Biochemist: The target is the type III secretion system needle E component from Paraburkholderia: MNLDDEMRDLRQADDAISAAQSRIGRQFELLQALDRDGHNTGQAEKLLAEMQKALQVMIQYRATIAAAIDSIKAKKL

The starting binder is a nanobody, numbered sequentially: DVQLQASGGGSVQAGGSLRLSCVASQNISSITIMGWYRQVPGSQRERVALITNVGTMYAGSVEGRFTISRDNAKNSIYLQMNNLKPEDSAVYYCRAEGDREYWGQGTQVTVSS

This is the structural model for those sequences.
């Protein structure tokens, strides 16, 4: 994997993380609205937990790409 | 499996304070939702507070009086309960949404007028 490929993958990971963070924010707002209105929140809580777990995995994946980029740059130095 | 142990309950006069603790048997840093629930006999368990990676949420009846917090280094969450009222009397349970739903045993809170 060359530096250009890794930089592209990093950008894609950052875009996916940003989108996931936005969806999580909206899910939390939905949870708050359901609670205020007296509706059952169990399914919304479960989905929020699953979305946050998926984000943790995305962040870990991004970290591996960032480390690969750093390694490539260190060798070129 | 995660085991949760709630403690810190007791008897207190109205207007008083209590701090509940919930200690997990394992590292909780990967658990993204935890919370406190309460139940009086004959009623459904109700959510009191949640703590998530994006914020906290409180039942309207306790907002401004209760504060949930989390300390991953101690594998614990807490519920600081101020200005307690008789209607806060219940068994309090902690919950974690891990690979599945985990519940603590519960701790009794009794508030006398």
């Amino acid at each position: 994997m060359n530096l250009d490929d890794e930089m592209r993958d990093l950008r894609q990971a950052d875009d996916a993380i940003s989108a996931a963070q936005s969806r999580i924010g909206r899910q939390f707002e939905l949870l708050q609205a359901l609670d205020r209105d007296g509706h059952n929140t169990g399914q919304a809580e479960k989905l929020l937990a699953e979305m946050q777990k998926a984000l943790q995995v995305m962040i870990q994946y991004r970290a591996t790409i960032a480390a690969a980029i750093d390694s490539i740059k260190a060798k070129k130095l | 499996d995660v085991q949760l142990q709630a403690s810190g309950g007791g008897s207190v006069q109205a207007g008083g304070s209590l701090r509940l603790s919930c200690v997990a048997s394992q590292n909780i840093s990967s658990i993204t939702i935890m919370g406190w629930y309460r139940q009086v006999p004959g009623s459904q368990r109700e959510r009191v507070a949640l703590i998530t990676n994006v914020g906290t949420m409180y039942a309207g009846s306790v907002e401004g009086r209760f504060t949930i917090s989390r300390d991953n280094a101690k594998n614990s969450i807490y519920l600081q309960m101020n200005n307690l009222k008789p209607e806060d009397s219940a068994v309090y349970y902690c919950r974690a949404e891990g690979d599945r739903e985990y519940w603590g045993q519960g701790t009794q809170v009794t508030v006398s007028s």

Structural biologist: All structures and binding effects here are model predictions, not experimental findings.

Biochemist: The first step edits the binder's CDR2, valine 54 to aspartate. What happens?

Structural biologist: Predicted affinity decreases sharply. Val54 rests against the target's Ile24 and Phe28, and the variant has no reliable docking position. That hydrophobic patch probably tolerates a charge poorly.

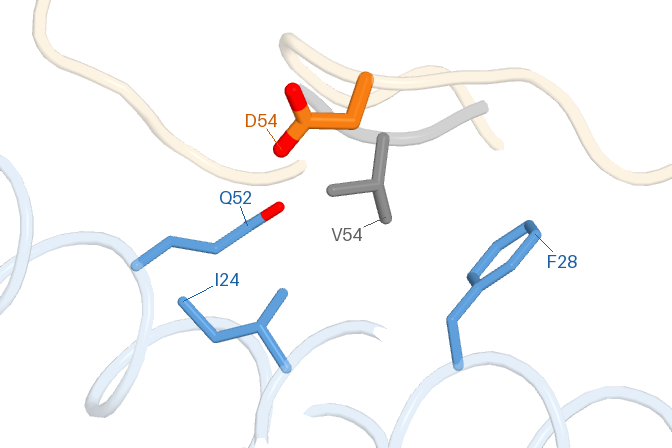
Valine 54 to aspartate, overlaid on the earlier pose near Ile24 and Phe28, with the old side chain gray, the new orange and target residues blue. In every panel, a dashed line is a polar contact in that particular model; a bond that most other predictions lack is treated as absent in the text.

Biochemist: What about serine 29 to histidine with isoleucine 33 to serine, in CDR1?

Structural biologist: Predicted binding is reduced. Ser29 only grazes target Gln56, whereas Ile33 lies against Leu48 and Ala49. Neither replacement holds a contact, and binder Thr32 loses its hydrogen bonds to target Gln52. Lost hydrophobic packing could explain it, but the edits aren't separated.

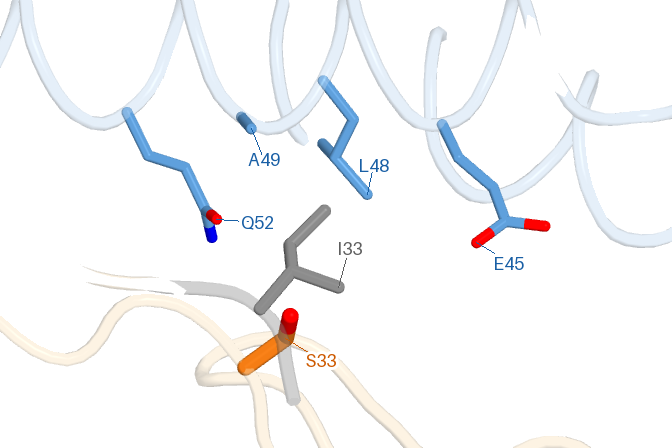
Isoleucine 33 to serine, near target Leu48 and Ala49.

Biochemist: And glycine 55 to histidine in CDR2, with arginine 95 to lysine in CDR3?

Structural biologist: The pair is predicted to be strongly deleterious. Originally, Gly55 brushes target Phe28 and Arg95 forms a salt bridge with target Glu45. The variant's placement is uncertain, so crowding or altered charge geometry are only guesses.

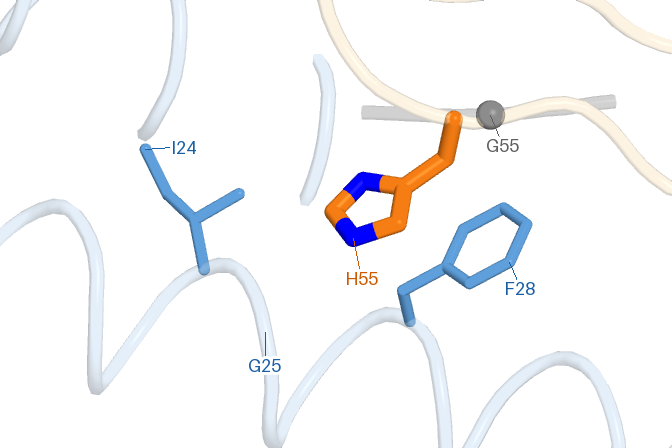
Glycine 55 to histidine, near target Ile24, Gly25 and Phe28.

Biochemist: Threonine 32 to histidine, together with leucine 50 to histidine in CDR2?

Structural biologist: Predicted binding is greatly reduced. Thr32 hydrogen-bonds to target Gln52, and Leu50 leans on target Glu45. No dependable complex emerges with the histidines; either ring might fit badly.

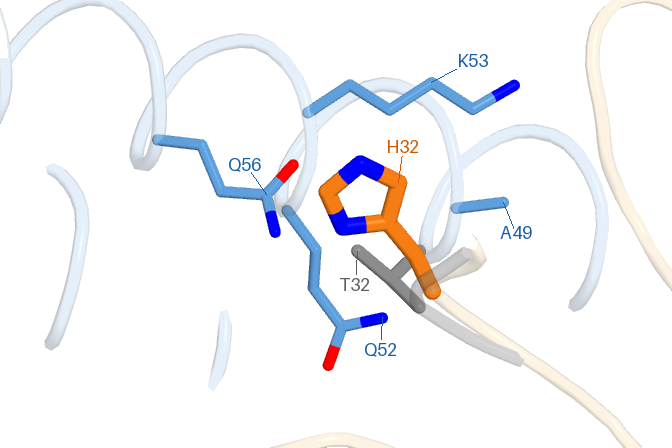
Threonine 32 to histidine, overlaid on the earlier pose near target Ala49, Gln52 and Lys53.

Biochemist: How about threonine 32 to glycine and valine 54 to alanine?

Structural biologist: Predicted binding is essentially unchanged. Ala54 keeps target Phe28 but loses Ile24, while Gly32 and binder Asn53 give up their hydrogen bonds to target Gln52. Those contacts seem dispensable here, and we keep the starting design.

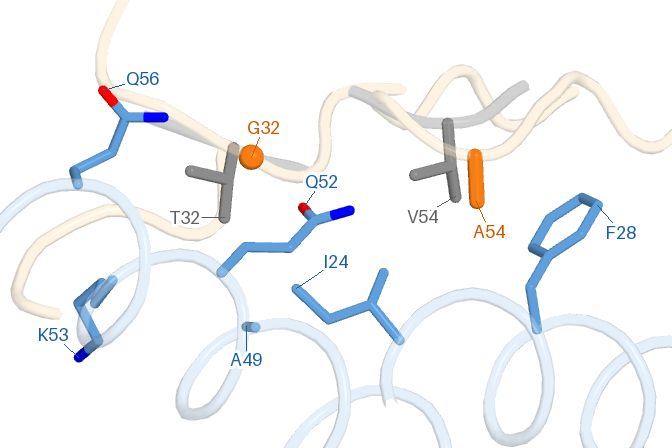
Valine 54 to alanine and threonine 32 to glycine, near target Phe28 and Gln52.

Biochemist: What does isoleucine 33 to leucine do?

Structural biologist: Predicted affinity increases, making this the best design so far. The side chain trades target Leu48 for Glu45 and keeps Ala49. Binder Thr32 shifts its side-chain hydrogen bond from target Gln52 to the Ala49 backbone. Leucine's different branching may seat the loop better, despite binder Arg95 now approaching the similarly charged target Lys46.

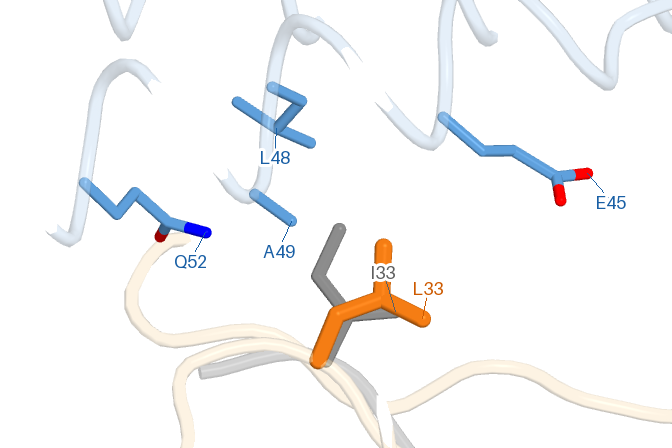
Isoleucine 33 to leucine, near target Glu45, Leu48 and Ala49.

Biochemist: With Leu33 in place, glycine 55 to tryptophan and, in CDR3, aspartate 99 to glutamine?

Structural biologist: Predicted affinity falls steeply. Gly55 and Asp99 only skim the target, at Phe28 and Lys53 respectively, yet the variant cannot be placed reliably. Bulk at 55 is a suspect, though the paired edit prevents a verdict.

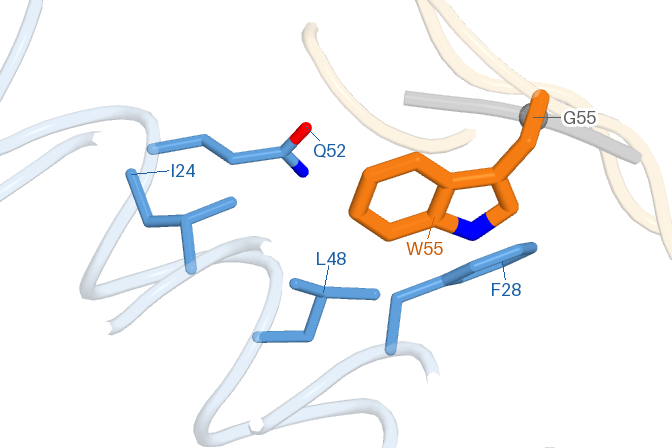
Glycine 55 to tryptophan, overlaid on the earlier pose near target Ile24 and Phe28.

Biochemist: Asparagine 53 to leucine, in CDR2?

Structural biologist: It is predicted to be neutral, so Asn53 stays. Both residues touch target Gln52 and hydrogen-bond to it through their backbone, which needs no particular side chain. Binder Thr32 adds contacts with target Gln52 and Gln56, without evident benefit.

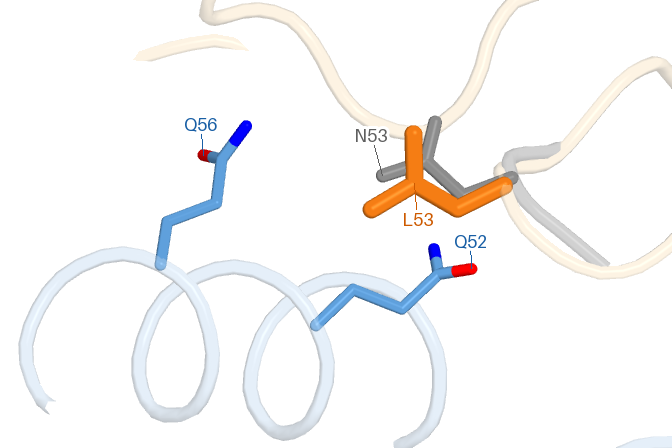
Asparagine 53 to leucine, near target Gln52 and Gln56.

Biochemist: And leucine 33 to tryptophan?

Structural biologist: A large decrease in affinity is predicted. Leu33 fits against target Glu45 and Ala49, whereas tryptophan leaves no trustworthy pose. Its double ring is probably too large for a spot so close to the helix.

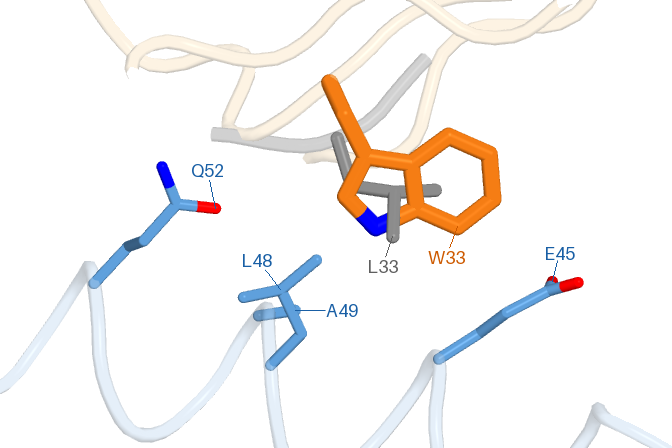
Leucine 33 to tryptophan, near target Glu45, Leu48 and Ala49.

Biochemist: What about asparagine 53 to serine?

Structural biologist: Predicted binding is reduced. Ser53 keeps the contacts with target Gln52 and adds a side-chain hydrogen bond, while binder Thr32 switches from the target's Ala49 backbone to Gln52. The contacts don't clearly explain the decline; extra hydrogen bonding guarantees nothing.

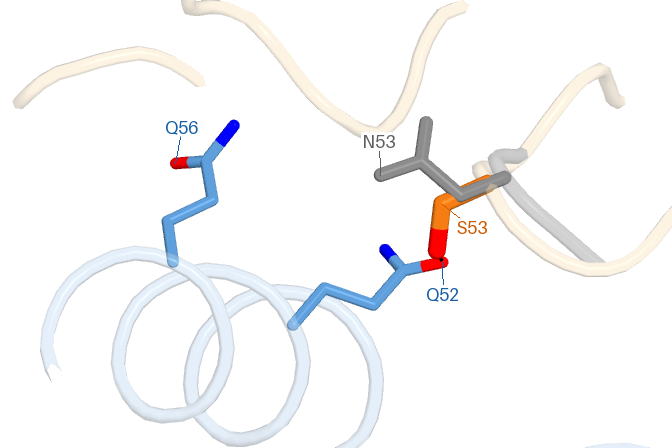
Asparagine 53 to serine, near target Gln52 and Gln56.

Biochemist: Leucine 50 to phenylalanine?

Structural biologist: That is predicted to be strongly deleterious. Like leucine, the ring touches target Glu45, and it also reaches Leu31. The added contact doesn't account for the loss, though a rigid ring may crowd this spot.

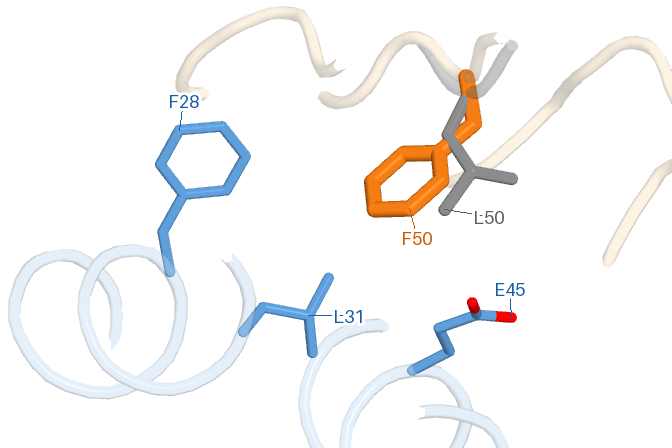
Leucine 50 to phenylalanine, near target Phe28, Leu31 and Glu45.

Biochemist: In CDR3, glutamate 97 to tyrosine?

Structural biologist: Predicted binding is about the same, so the edit isn't kept. Glu97 touches target Ala49 and forms a salt bridge with Lys46. Tyrosine instead lies along Lys46, Ala49 and Glu50, hydrogen-bonding to Glu50, and binder Arg95 no longer sits near target Lys46. Gains and losses plausibly cancel.

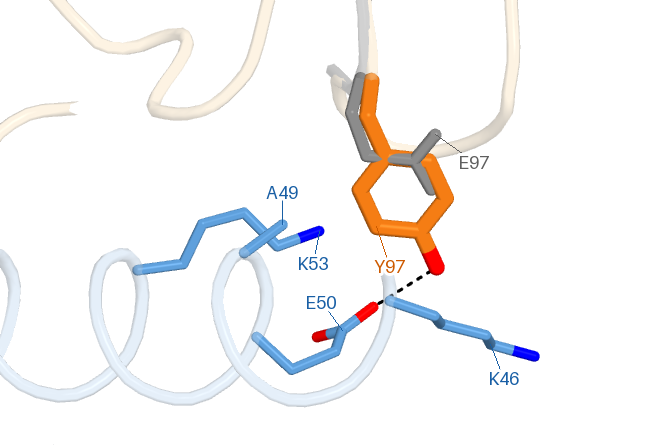
Glutamate 97 to tyrosine, near target Lys46, Ala49 and Glu50.

Biochemist: And glutamate 97 to tyrosine combined with aspartate 99 to glycine?

Structural biologist: Predicted binding is improved, and both edits join the best design so far. Tyr97 makes the same contacts as in the previous step, while position 99 goes from grazing target Lys53 to grazing Glu50. Since tyrosine alone is neutral, glycine makes the difference in this pairing, perhaps by removing a negative charge near Glu50 or relaxing the loop.

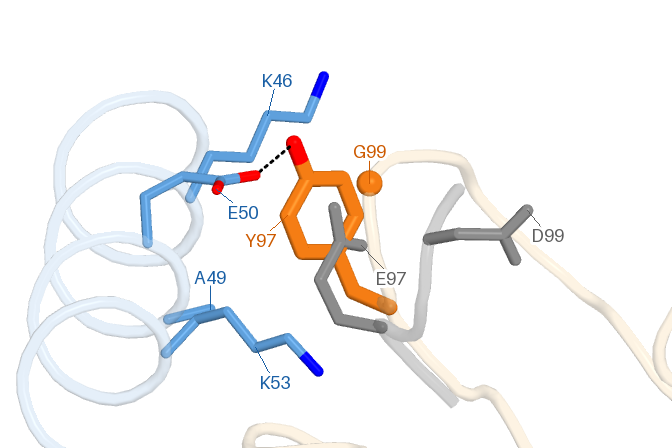
Glutamate 97 to tyrosine and aspartate 99 to glycine, near target Lys46, Glu50 and Lys53.

Biochemist: From there, threonine 52 to tyrosine in CDR2?

Structural biologist: The edit is predicted to be beneficial, and it carries forward. Threonine touches only target Leu48. Tyrosine spans Leu31, Glu45, Leu48, Ala49 and Gln52, and hydrogen-bonds to the Glu45 backbone. Binder Val54 also takes over from Asn53 in packing against target Gln52. The ring probably fills underused hydrophobic space, with its hydroxyl as an anchor.

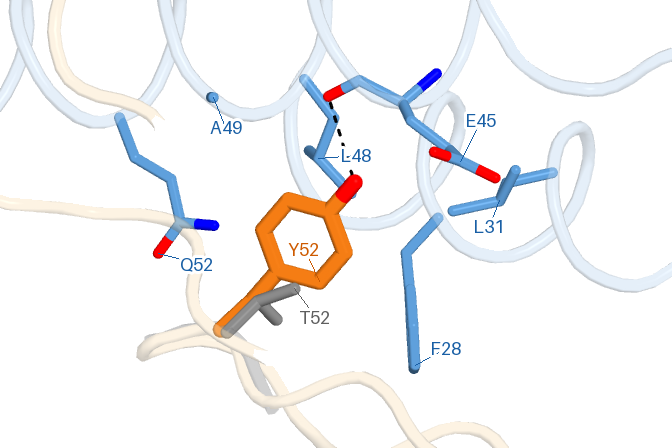
Threonine 52 to tyrosine, near target Leu31, Glu45 and Leu48.

Biochemist: Serine 30 to arginine in CDR1, plus tyrosine 52 to isoleucine?

Structural biologist: Predicted affinity decreases markedly. Ser30 skims target Lys53 and Gln56, and arginine only Gln56. Ile52 touches target Phe28 and Leu48 but lacks tyrosine's broad coverage and hydrogen bond. That loss is the likelier cause, although arginine may contribute.

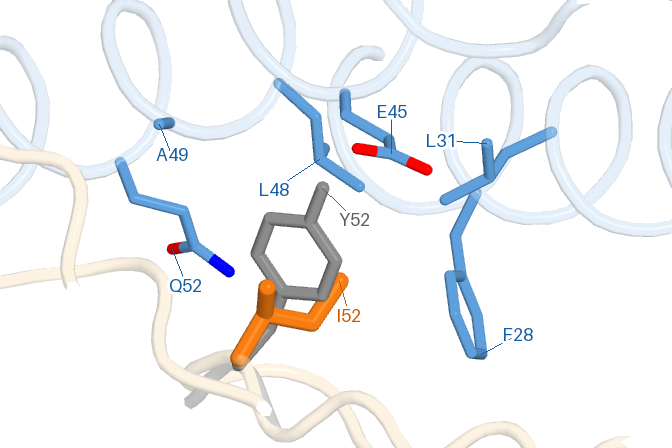
Tyrosine 52 to isoleucine, near target Phe28, Glu45 and Leu48.

Biochemist: And glycine 55 to aspartate?

Structural biologist: Predicted binding is much reduced. Aspartate presses on target Phe28, which glycine only brushes, and the binder shifts. Its Leu33 reaches target Phe28 and Leu48, while Ser29 and Thr32 lose hydrogen bonds to target Gln56 and Ala49. Together with the paired histidine and tryptophan edits, this suggests little room for a side chain at 55.

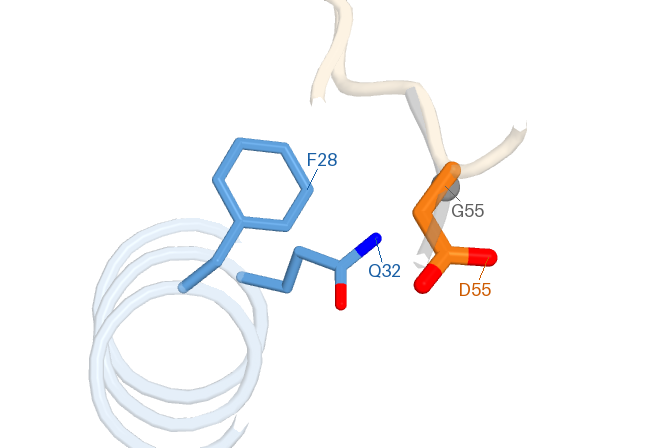
Glycine 55 to aspartate, with the old binder overlaid on the new pose near target Phe28 and Gln32.

Biochemist: Which design is best overall?

Structural biologist: The one carrying Leu33, Tyr52, Tyr97 and Gly99, with a confidently modelled interface and far higher predicted affinity than the start: DVQLQASGGGSVQAGGSLRLSCVASQNISSITLMGWYRQVPGSQRERVALIYNVGTMYAGSVEGRFTISRDNAKNSIYLQMNNLKPEDSAVYYCRAYGGREYWGQGTQVTVSS

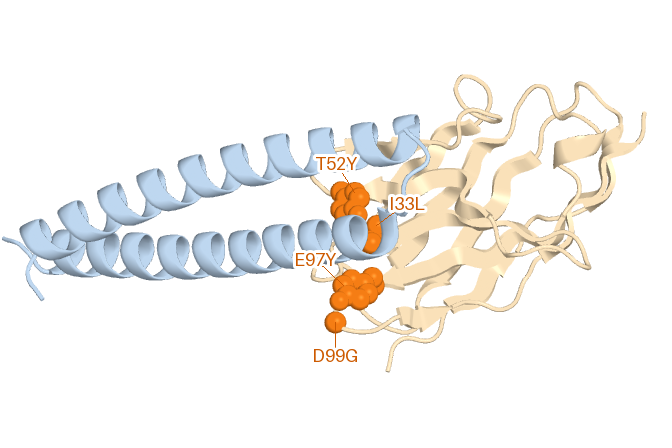
The final complex, target pale blue and binder pale orange, with side chains that differ from the start as orange spheres.

Biochemist: So what does this target want from a binder?

Structural biologist: The predictions favor close packing on the helical face around its Leu31, Glu45, Leu48 and Ala49. On the binder, that means tyrosine at 52, leucines at 33 and 50, and a small hydrophobic residue at 54 facing target Phe28. They also favor glycine at 55, and Tyr97 paired with Gly99 near target Glu50.

Around that core, the binder's framework Arg47 forms salt bridges with target Asp35 and Glu45, Arg95 pairs with target Glu45, and Glu101 with target Lys46. Binder Met57 covers target Leu31, Gln32 and Asp35. None of these is edited alone, so their importance is inferred. Hydrogen bonds to target Gln52 appear more negotiable.

The predictions argue against aspartate at binder positions 54 or 55 beside the target's Phe28, large rings at 33 or 50, and serine at 53.